Q: The target is the sporulation lipoprotein YhcN/YlaJ from Sporosarcina, possibly a single domain of it.

Target sequence: MNKNSSITVYFYKKEEKSIRNVALFFIIILTLLGCNRLENGVHIYNNSTATSEQAEEIFSRDDRLVSSNAIFNDNKIISGVTVKTFSRFRKEKIEKDLKKKLKEAYPEFEIVVSADNKIVHMTSKLIQDKDDKNLGKELKAIVSLLKEET

Starting minibinder: SALIALINRTFGAIFDALGRIEIEFNQRHFGAVDRYRDSGRLTREVAAALQEEYDRFNRFMDRLTRALLRLRDELRRAAAAQ

Folding the sequences together gives this model.
């Protein structure tokens, strides 16, 4: 049996195993789907004098997002967004697009948008905990983390 | 075409579900980081293990997403040829 025939059989078997593994994972994902679908959840904590209605519209209409957190504090907007898995390789572009849209709506605000999962966690916790006493401190912590990564 | 629309809807639902799974993982993962930090047990060794868990999950999600995008694109091309 020549080497080309042996190599072809090996690649055929490897390809068949890879397809089966993907199909099994696909079935598992469909089973986990059930009838429960996530809608784009927009969660805004507004500690400013501006209305957050435009931000809610910007986030809720963006088909690339699974959820959005935003905190308005004085003249700053700090946002953590979770992108769809389809868009996971486009996080930087999505951050820039959202920042631009928010800047157009809130030209006098300092705007930070991050799709980093640590920032999403921190913003979600601030909104969920409703702890006004620590808001300023926690927002400074978020800004410091973002400056380190820049 | 109706086939392309079906493909788009199906994969949209799959990616939505994967997004939910990712949110749940991140909540548990960063919740664990918080608990170790708040209890004073976030040693260098624990932090490294948590970072490895995070990196492993993301590598898995990256590989899965690439495979699903390739499959979607193959199905879309096949549908367009009809």
């Amino acid at each position: 049996m020549n080497k080309n025939s042996s190599i072809t059989v090996y690649f055929y078997k490897k390809e068949e195993k890879s397809i089966r593994n993907v199909a099994l994972f696909f079935i598992i994902i469909l089973t986990l789907l059930g009838c429960n679908r996530l809608e784009n959840g927009v969660h805004i904590y507004n500690n400013s004098t501006a209305t957050s209605e435009q931000a809610e519209e910007i986030f809720s209409r963006d088909d690339r997002l699974v959820s959005s957190n935003a905190i308005f504090n004085d003249n700053k907007i700090i946002s953590g967004v979770t992108v769809k898995t389809f868009s996971r390789f486009r996080k930087e572009k999505i951050e820039k697009d959202l920042k631009k849209k928010l800047k157009e709506a809130y030209p006098e605000f300092e705007i930070v948008v991050s799709a980093d999962n640590k920032i999403v966690h921190m913003t979600s916790k601030l909104i969920q905990d409703k702890d006004d006493k620590n808001l300023g401190k926690e927002l400074k912590a978020i800004v410091s983390l973002l400056k380190e990564e820049t | 075409s109706a086939l392309i629309a079906l493909i788009n809807r199906t994969f949209g639902a799959i990616f939505d579900a994967l997004g939910r799974i990712e949110i749940e993982f991140n909540q548990r993962h960063f919740g664990a980081v918080d608990r170790y930090r708040d209890s004073g047990r976030l040693t260098r060794e624990v932090a490294a293990a948590l970072q490895e868990e995070y990196d492993r999950f993301n590598r898995f999600m990256d590989r899965l997403t690439r495979a699903l995008l390739r499959l979607r694109d193959e199905l879309r091309r096949a549908a367009a040829a009809q």

A: Every structure here is computed, and every statement about binding is inferred from those structures, with nothing measured.

Q: What does F30Y, in the binder's first helix, do?

A: It is predicted to be deleterious. The binder's Phe30 lies against the target's Asn117, Lys118 and His121, and tyrosine keeps those neighbors. The binder settles differently, though, bringing its Ile14 against the target's Leu30. The added hydroxyl may be awkward to accommodate, but the contacts alone do not explain the loss.

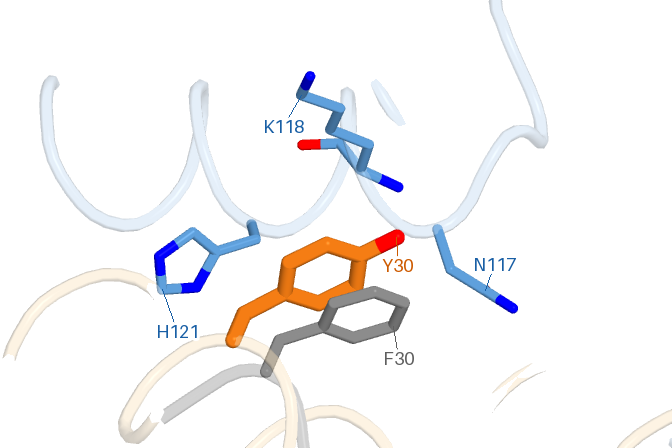
F30Y, with the old side chain in gray, the new one in orange and the target's Asn117, Lys118 and His121 in blue. Each close-up shows one of several predicted models, with close polar atoms joined by dashes; the description keeps to bonds found in a majority of the models.

Q: How about F30I?

A: The modelled interaction gets much weaker, and the binder can no longer be placed reliably. Isoleucine is hydrophobic, but it is shorter and branched, so it probably cannot cover the surface that the flat ring covers.

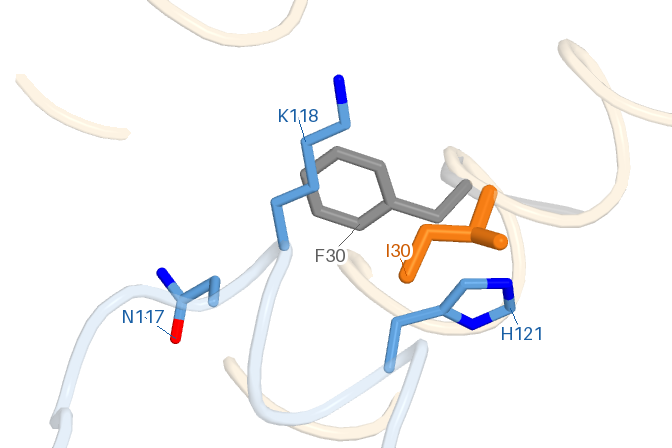
F30I laid onto the parent's pose, beside the target's Asn117, Lys118 and His121.

Q: And F30K?

A: This variant is far less likely to bind, by the model, and its placement is uncertain. Lysine gives up the ring and would bring a positive charge near the target's Lys118 and Lys125. Taken together, the substitutions here suggest a preference for a plain aromatic side chain.

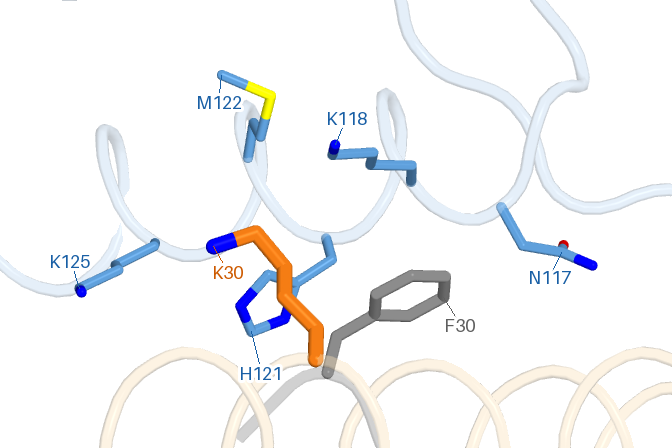
F30K laid onto the parent's pose, with the target's Asn117, Lys118, His121, Met122 and Lys125.

Q: What happens with L18N, earlier in that helix?

A: It comes out behind in the prediction. Asparagine touches the target's Thr85 as leucine does, but the binder moves and its Gly19 loses a backbone hydrogen bond to that threonine. The larger, nonpolar leucine may help hold this stretch of helix in position.

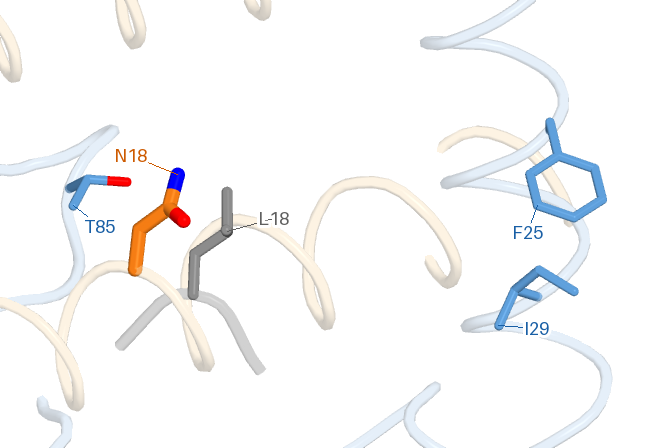
L18N with the target's Phe25, Ile29 and Thr85.

Q: How does Y54H, in the second helix, fare?

A: It is predicted to be harmful. The binder's Tyr54 hydrogen-bonds to the target's Asn117, whereas histidine finds no lasting partner, presumably because it is too short. The hydrogen bond from the binder's Asn58 to the target's Arg88 also disappears.

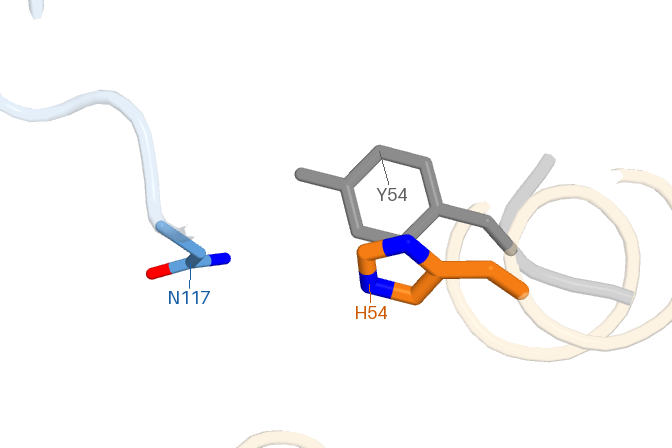
Y54H and the target's Asn117.

Q: What about G19F, in the first helix?

A: The modelled interaction gets weaker. The new ring reaches the target's Leu38, Val66 and Thr82, but glycine's backbone hydrogen bond to the target's Thr85 is gone. As the binder repositions, its Ile23 leaves the target's Val66 and its Tyr54 lets go of the target's Asn117. Glycine probably allows a close approach that a bulky side chain prevents.

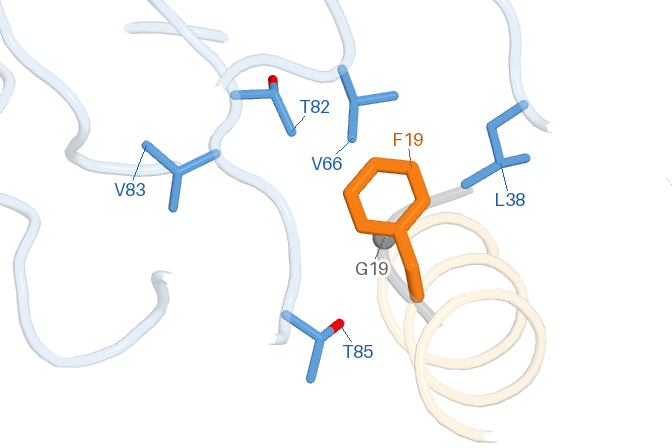
G19F among the target's Leu38, Val66, Thr82, Val83 and Thr85.

Q: What is the effect of E22Y, a turn further along?

A: It is predicted to be strongly deleterious. The binder's Glu22 forms a salt bridge with the target's Arg88. Tyrosine instead touches the target's Phe86 and Asn117, hydrogen-bonding to the latter. In the altered arrangement the binder's Thr65 gains the target's Phe86, but its Phe15, Leu18 and Gly19 all lose the target's Thr85. The new contacts seem a poor exchange for the charge pair and that grip.

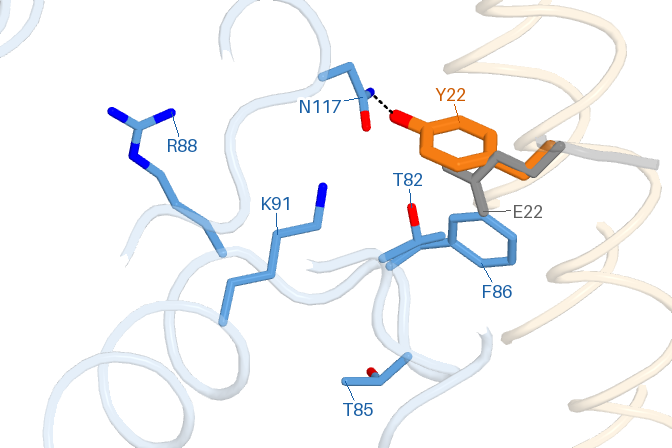
E22Y with the target's Thr82, Thr85, Phe86, Arg88, Lys91 and Asn117.

Q: What does E22P give?

A: It falls far behind in the prediction, with no dependable bound arrangement. Proline cannot pair with the target's Arg88, and because it lacks a backbone NH it may also distort the helix.

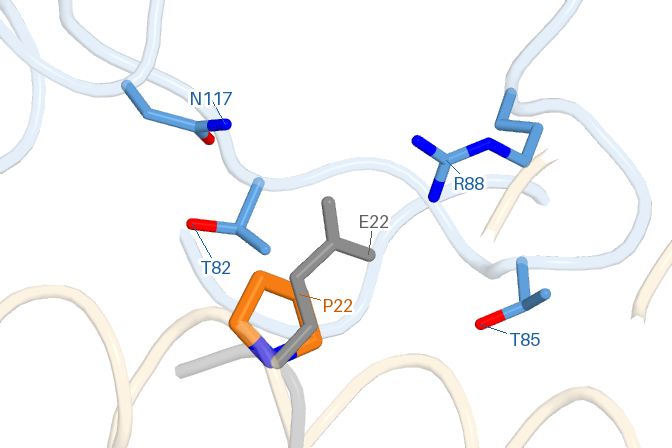
E22P laid onto the parent's pose, near the target's Thr82, Thr85, Arg88 and Asn117.

Q: And E22R?

A: Binding becomes much less likely, by the model, which cannot settle on where the binder sits. Arginine suits a helix, but it puts a positive charge where the target's Arg88 had a negative partner, so attraction probably turns into repulsion.

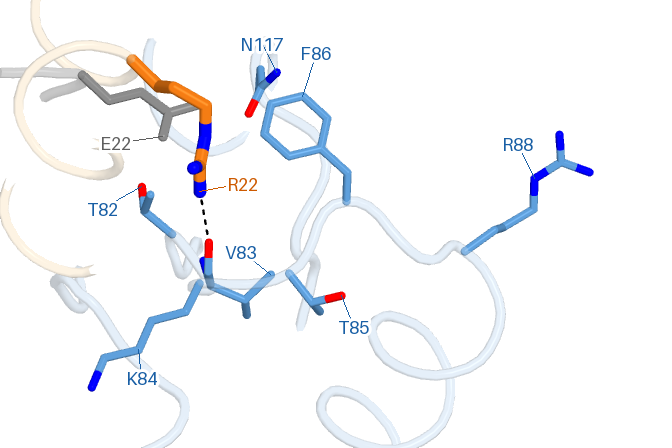
E22R with the target's Thr82, Val83, Lys84, Thr85, Phe86, Arg88 and Asn117.

Q: How does D34F, later in the first helix, compare with the parent sequence?

A: It is predicted to be harmful. The binder's Asp34 hydrogen-bonds to the target's His121 and forms a salt bridge with its Lys125. Phenylalanine trades these for packing against the target's Lys118, His121 and Met122, and the binder's Tyr54 loses its bond to the target's Asn117. Nonpolar contact apparently does not make up for the polar pairings.

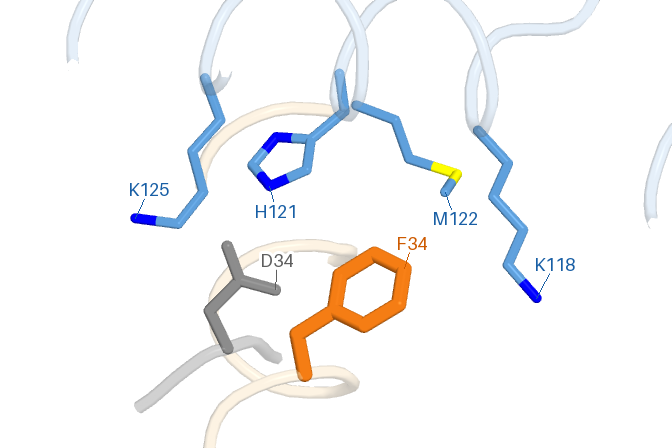
D34F with the target's Lys118, His121, Met122 and Lys125.

Q: What comes of T65V, in the second helix?

A: It is predicted to be strongly beneficial, and this variant becomes the parent sequence. Like threonine, valine sits against the target's Thr85, Arg88 and Phe89. The binder adjusts its position, and its Ile23 loses the target's Val66, so the contacts do not account for the gain. Valine has nearly the same shape with a methyl in place of the hydroxyl, which plausibly makes it easier to bury beside the ring of the target's Phe89.

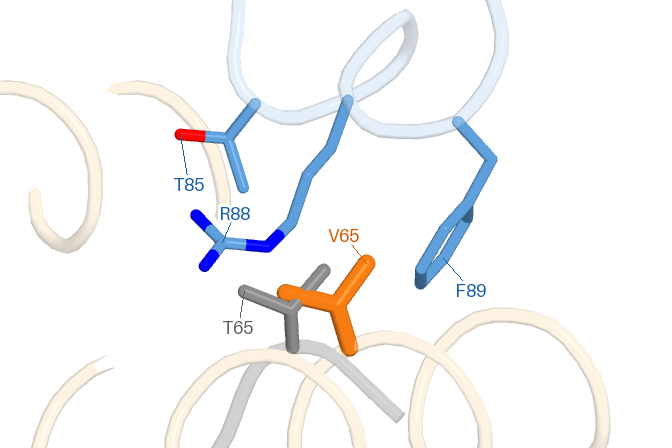
T65V against the target's Thr85, Arg88 and Phe89.

Q: With Val65 in the binder, what does D34E do?

A: The modelled interaction gets weaker. Glutamate keeps the hydrogen bond to the target's His121 and the salt bridge to its Lys125, and adds some packing against the histidine, so no lost contact explains this. The longer, more flexible side chain may cost more to hold in place. Both substitutions here suggest that the compact aspartate fits better.

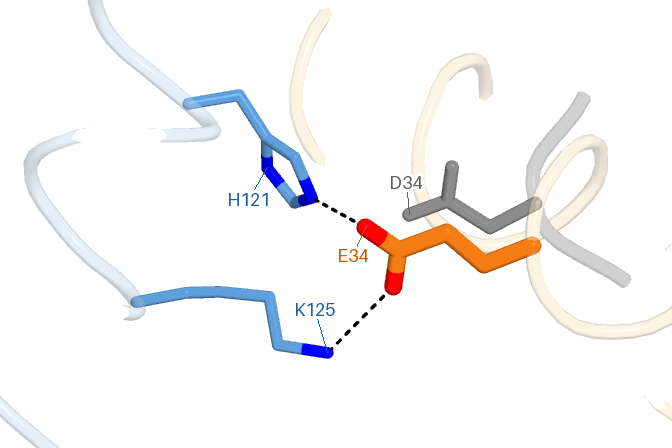
D34E with the target's His121 and Lys125.

Q: How does E22Q fare?

A: It comes out far behind in the prediction. Glutamine still hydrogen-bonds to the target's Arg88 but cannot form a salt bridge. The binder shifts, its Asn26 gaining a hydrogen bond to the target's Asn117 while its Leu69 and Arg72 leave the target's Phe86. Since glutamine is about the size of glutamate, the charge itself appears to matter.

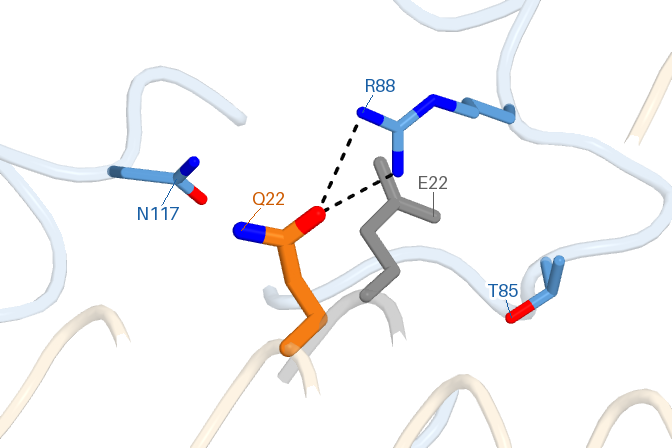
E22Q with the target's Thr85, Arg88 and Asn117.

Q: And E22F?

A: It is predicted to be very harmful, and no trustworthy placement emerges. The ring has no charge to offer the target's Arg88. Every replacement tried for the binder's Glu22 removes the negative charge, which is the simplest explanation for their large predicted losses.

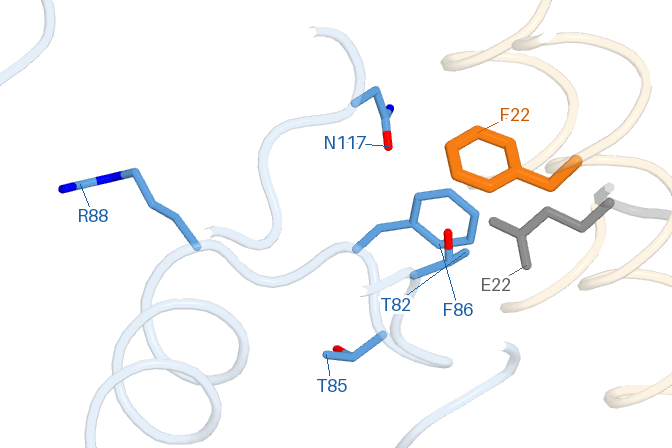
E22F with the target's Thr82, Thr85, Phe86, Arg88 and Asn117.

Q: What about R66K, in the second helix?

A: It is predicted to be neutral, so the parent sequence keeps arginine. Either side chain rests against the target's Phe89. The binder moves, and its Asp34 picks up packing against the target's His121. Both residues are long and positively charged, which probably lets them serve equally well beside the ring.

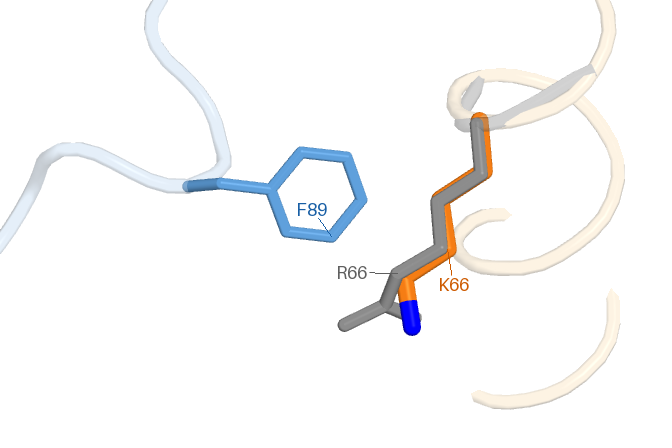
R66K beside the target's Phe89, with the old binder laid onto the new pose.

Q: What happens with F60K, in the same helix?

A: It comes out about level in the prediction and is not carried forward. Neither side chain consistently touches the target, which may explain the tolerance. The binder does resettle: its Glu22 gains a hydrogen bond to the target's Thr85 and its Asp34 packs against the target's His121, while its Phe15 and Val65 stop packing against that threonine.

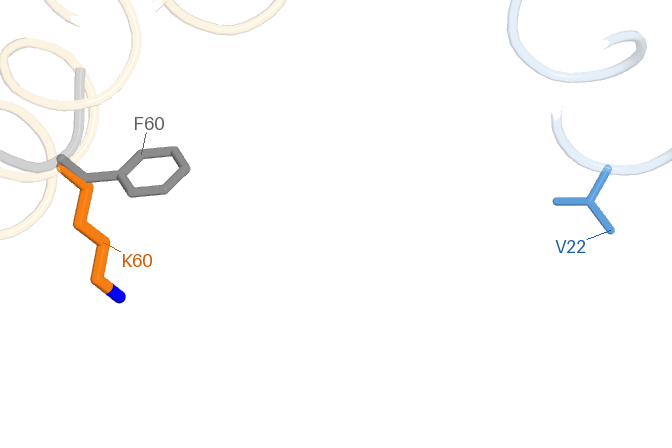
F60K and the target's Val22.

Q: How does F15E, in the first helix, turn out?

A: The modelled interaction gets stronger, and the substitution joins the parent sequence. The binder's Phe15 lies against the target's Thr85 and Phe86, with a backbone hydrogen bond to the threonine. Glutamate loses that bond but touches both residues, reaches the target's Lys84 and hydrogen-bonds to the backbone of its Phe86. Elsewhere, the binder's Phe11 meets that phenylalanine and its Glu22 touches and hydrogen-bonds to the target's Thr85, while its Val65 leaves the threonine and its Arg72 leaves the phenylalanine. A carboxylate may suit the backbone NH and the nearby positive charge, although no salt bridge appears.

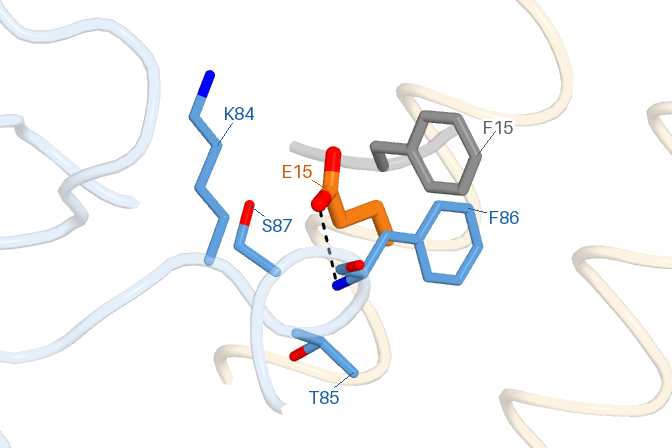
F15E with the target's Lys84, Thr85, Phe86 and Ser87.

Q: Which design is best overall?

A: The F15E/T65V variant comes out far ahead of the starting design in the prediction, and its interface is modelled with confidence.

Final sequence: SALIALINRTFGAIEDALGRIEIEFNQRHFGAVDRYRDSGRLTREVAAALQEEYDRFNRFMDRLVRALLRLRDELRRAAAAQ

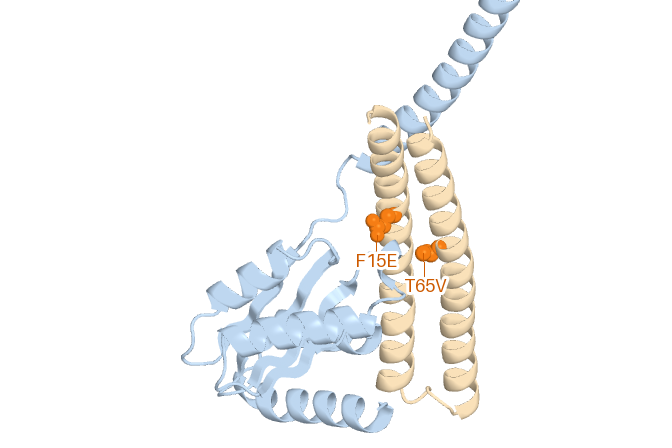
The final complex, with the target in pale blue, the binder in pale orange and the side chains that differ from the start as orange spheres.

Q: What does this target want from a binder?

A: Around the target's Thr85, Phe86, Arg88 and Phe89, the predictions favor well-placed acids next to nonpolar packing. The binder's Glu22 pairs with the target's Arg88, and its Glu15 bonds to the target's backbone. Binder position 65 favors valine over threonine, position 18 leucine over asparagine, and position 19 glycine over a bulky ring. The binder's Asn58 and Asp62 also engage that arginine, and its Phe11, Leu68 and Leu69 cover the target's Phe86, though no variant tests them.

Along the target's helix bearing Asn117, Lys118, His121 and Lys125, the predictions favor a plain aromatic ring at binder position 30, a short acid at 34 and tyrosine's long hydrogen-bonding reach at 54. Lysine is predicted to be harmless at binder positions 60 and 66.

The predictions weigh most heavily against removing the binder's negative charge at 22 or its ring at 30. They also argue against adding bulk just to gain contacts, since new rings at binder positions 19, 22 and 34 all find fresh partners and still weaken the modelled interaction.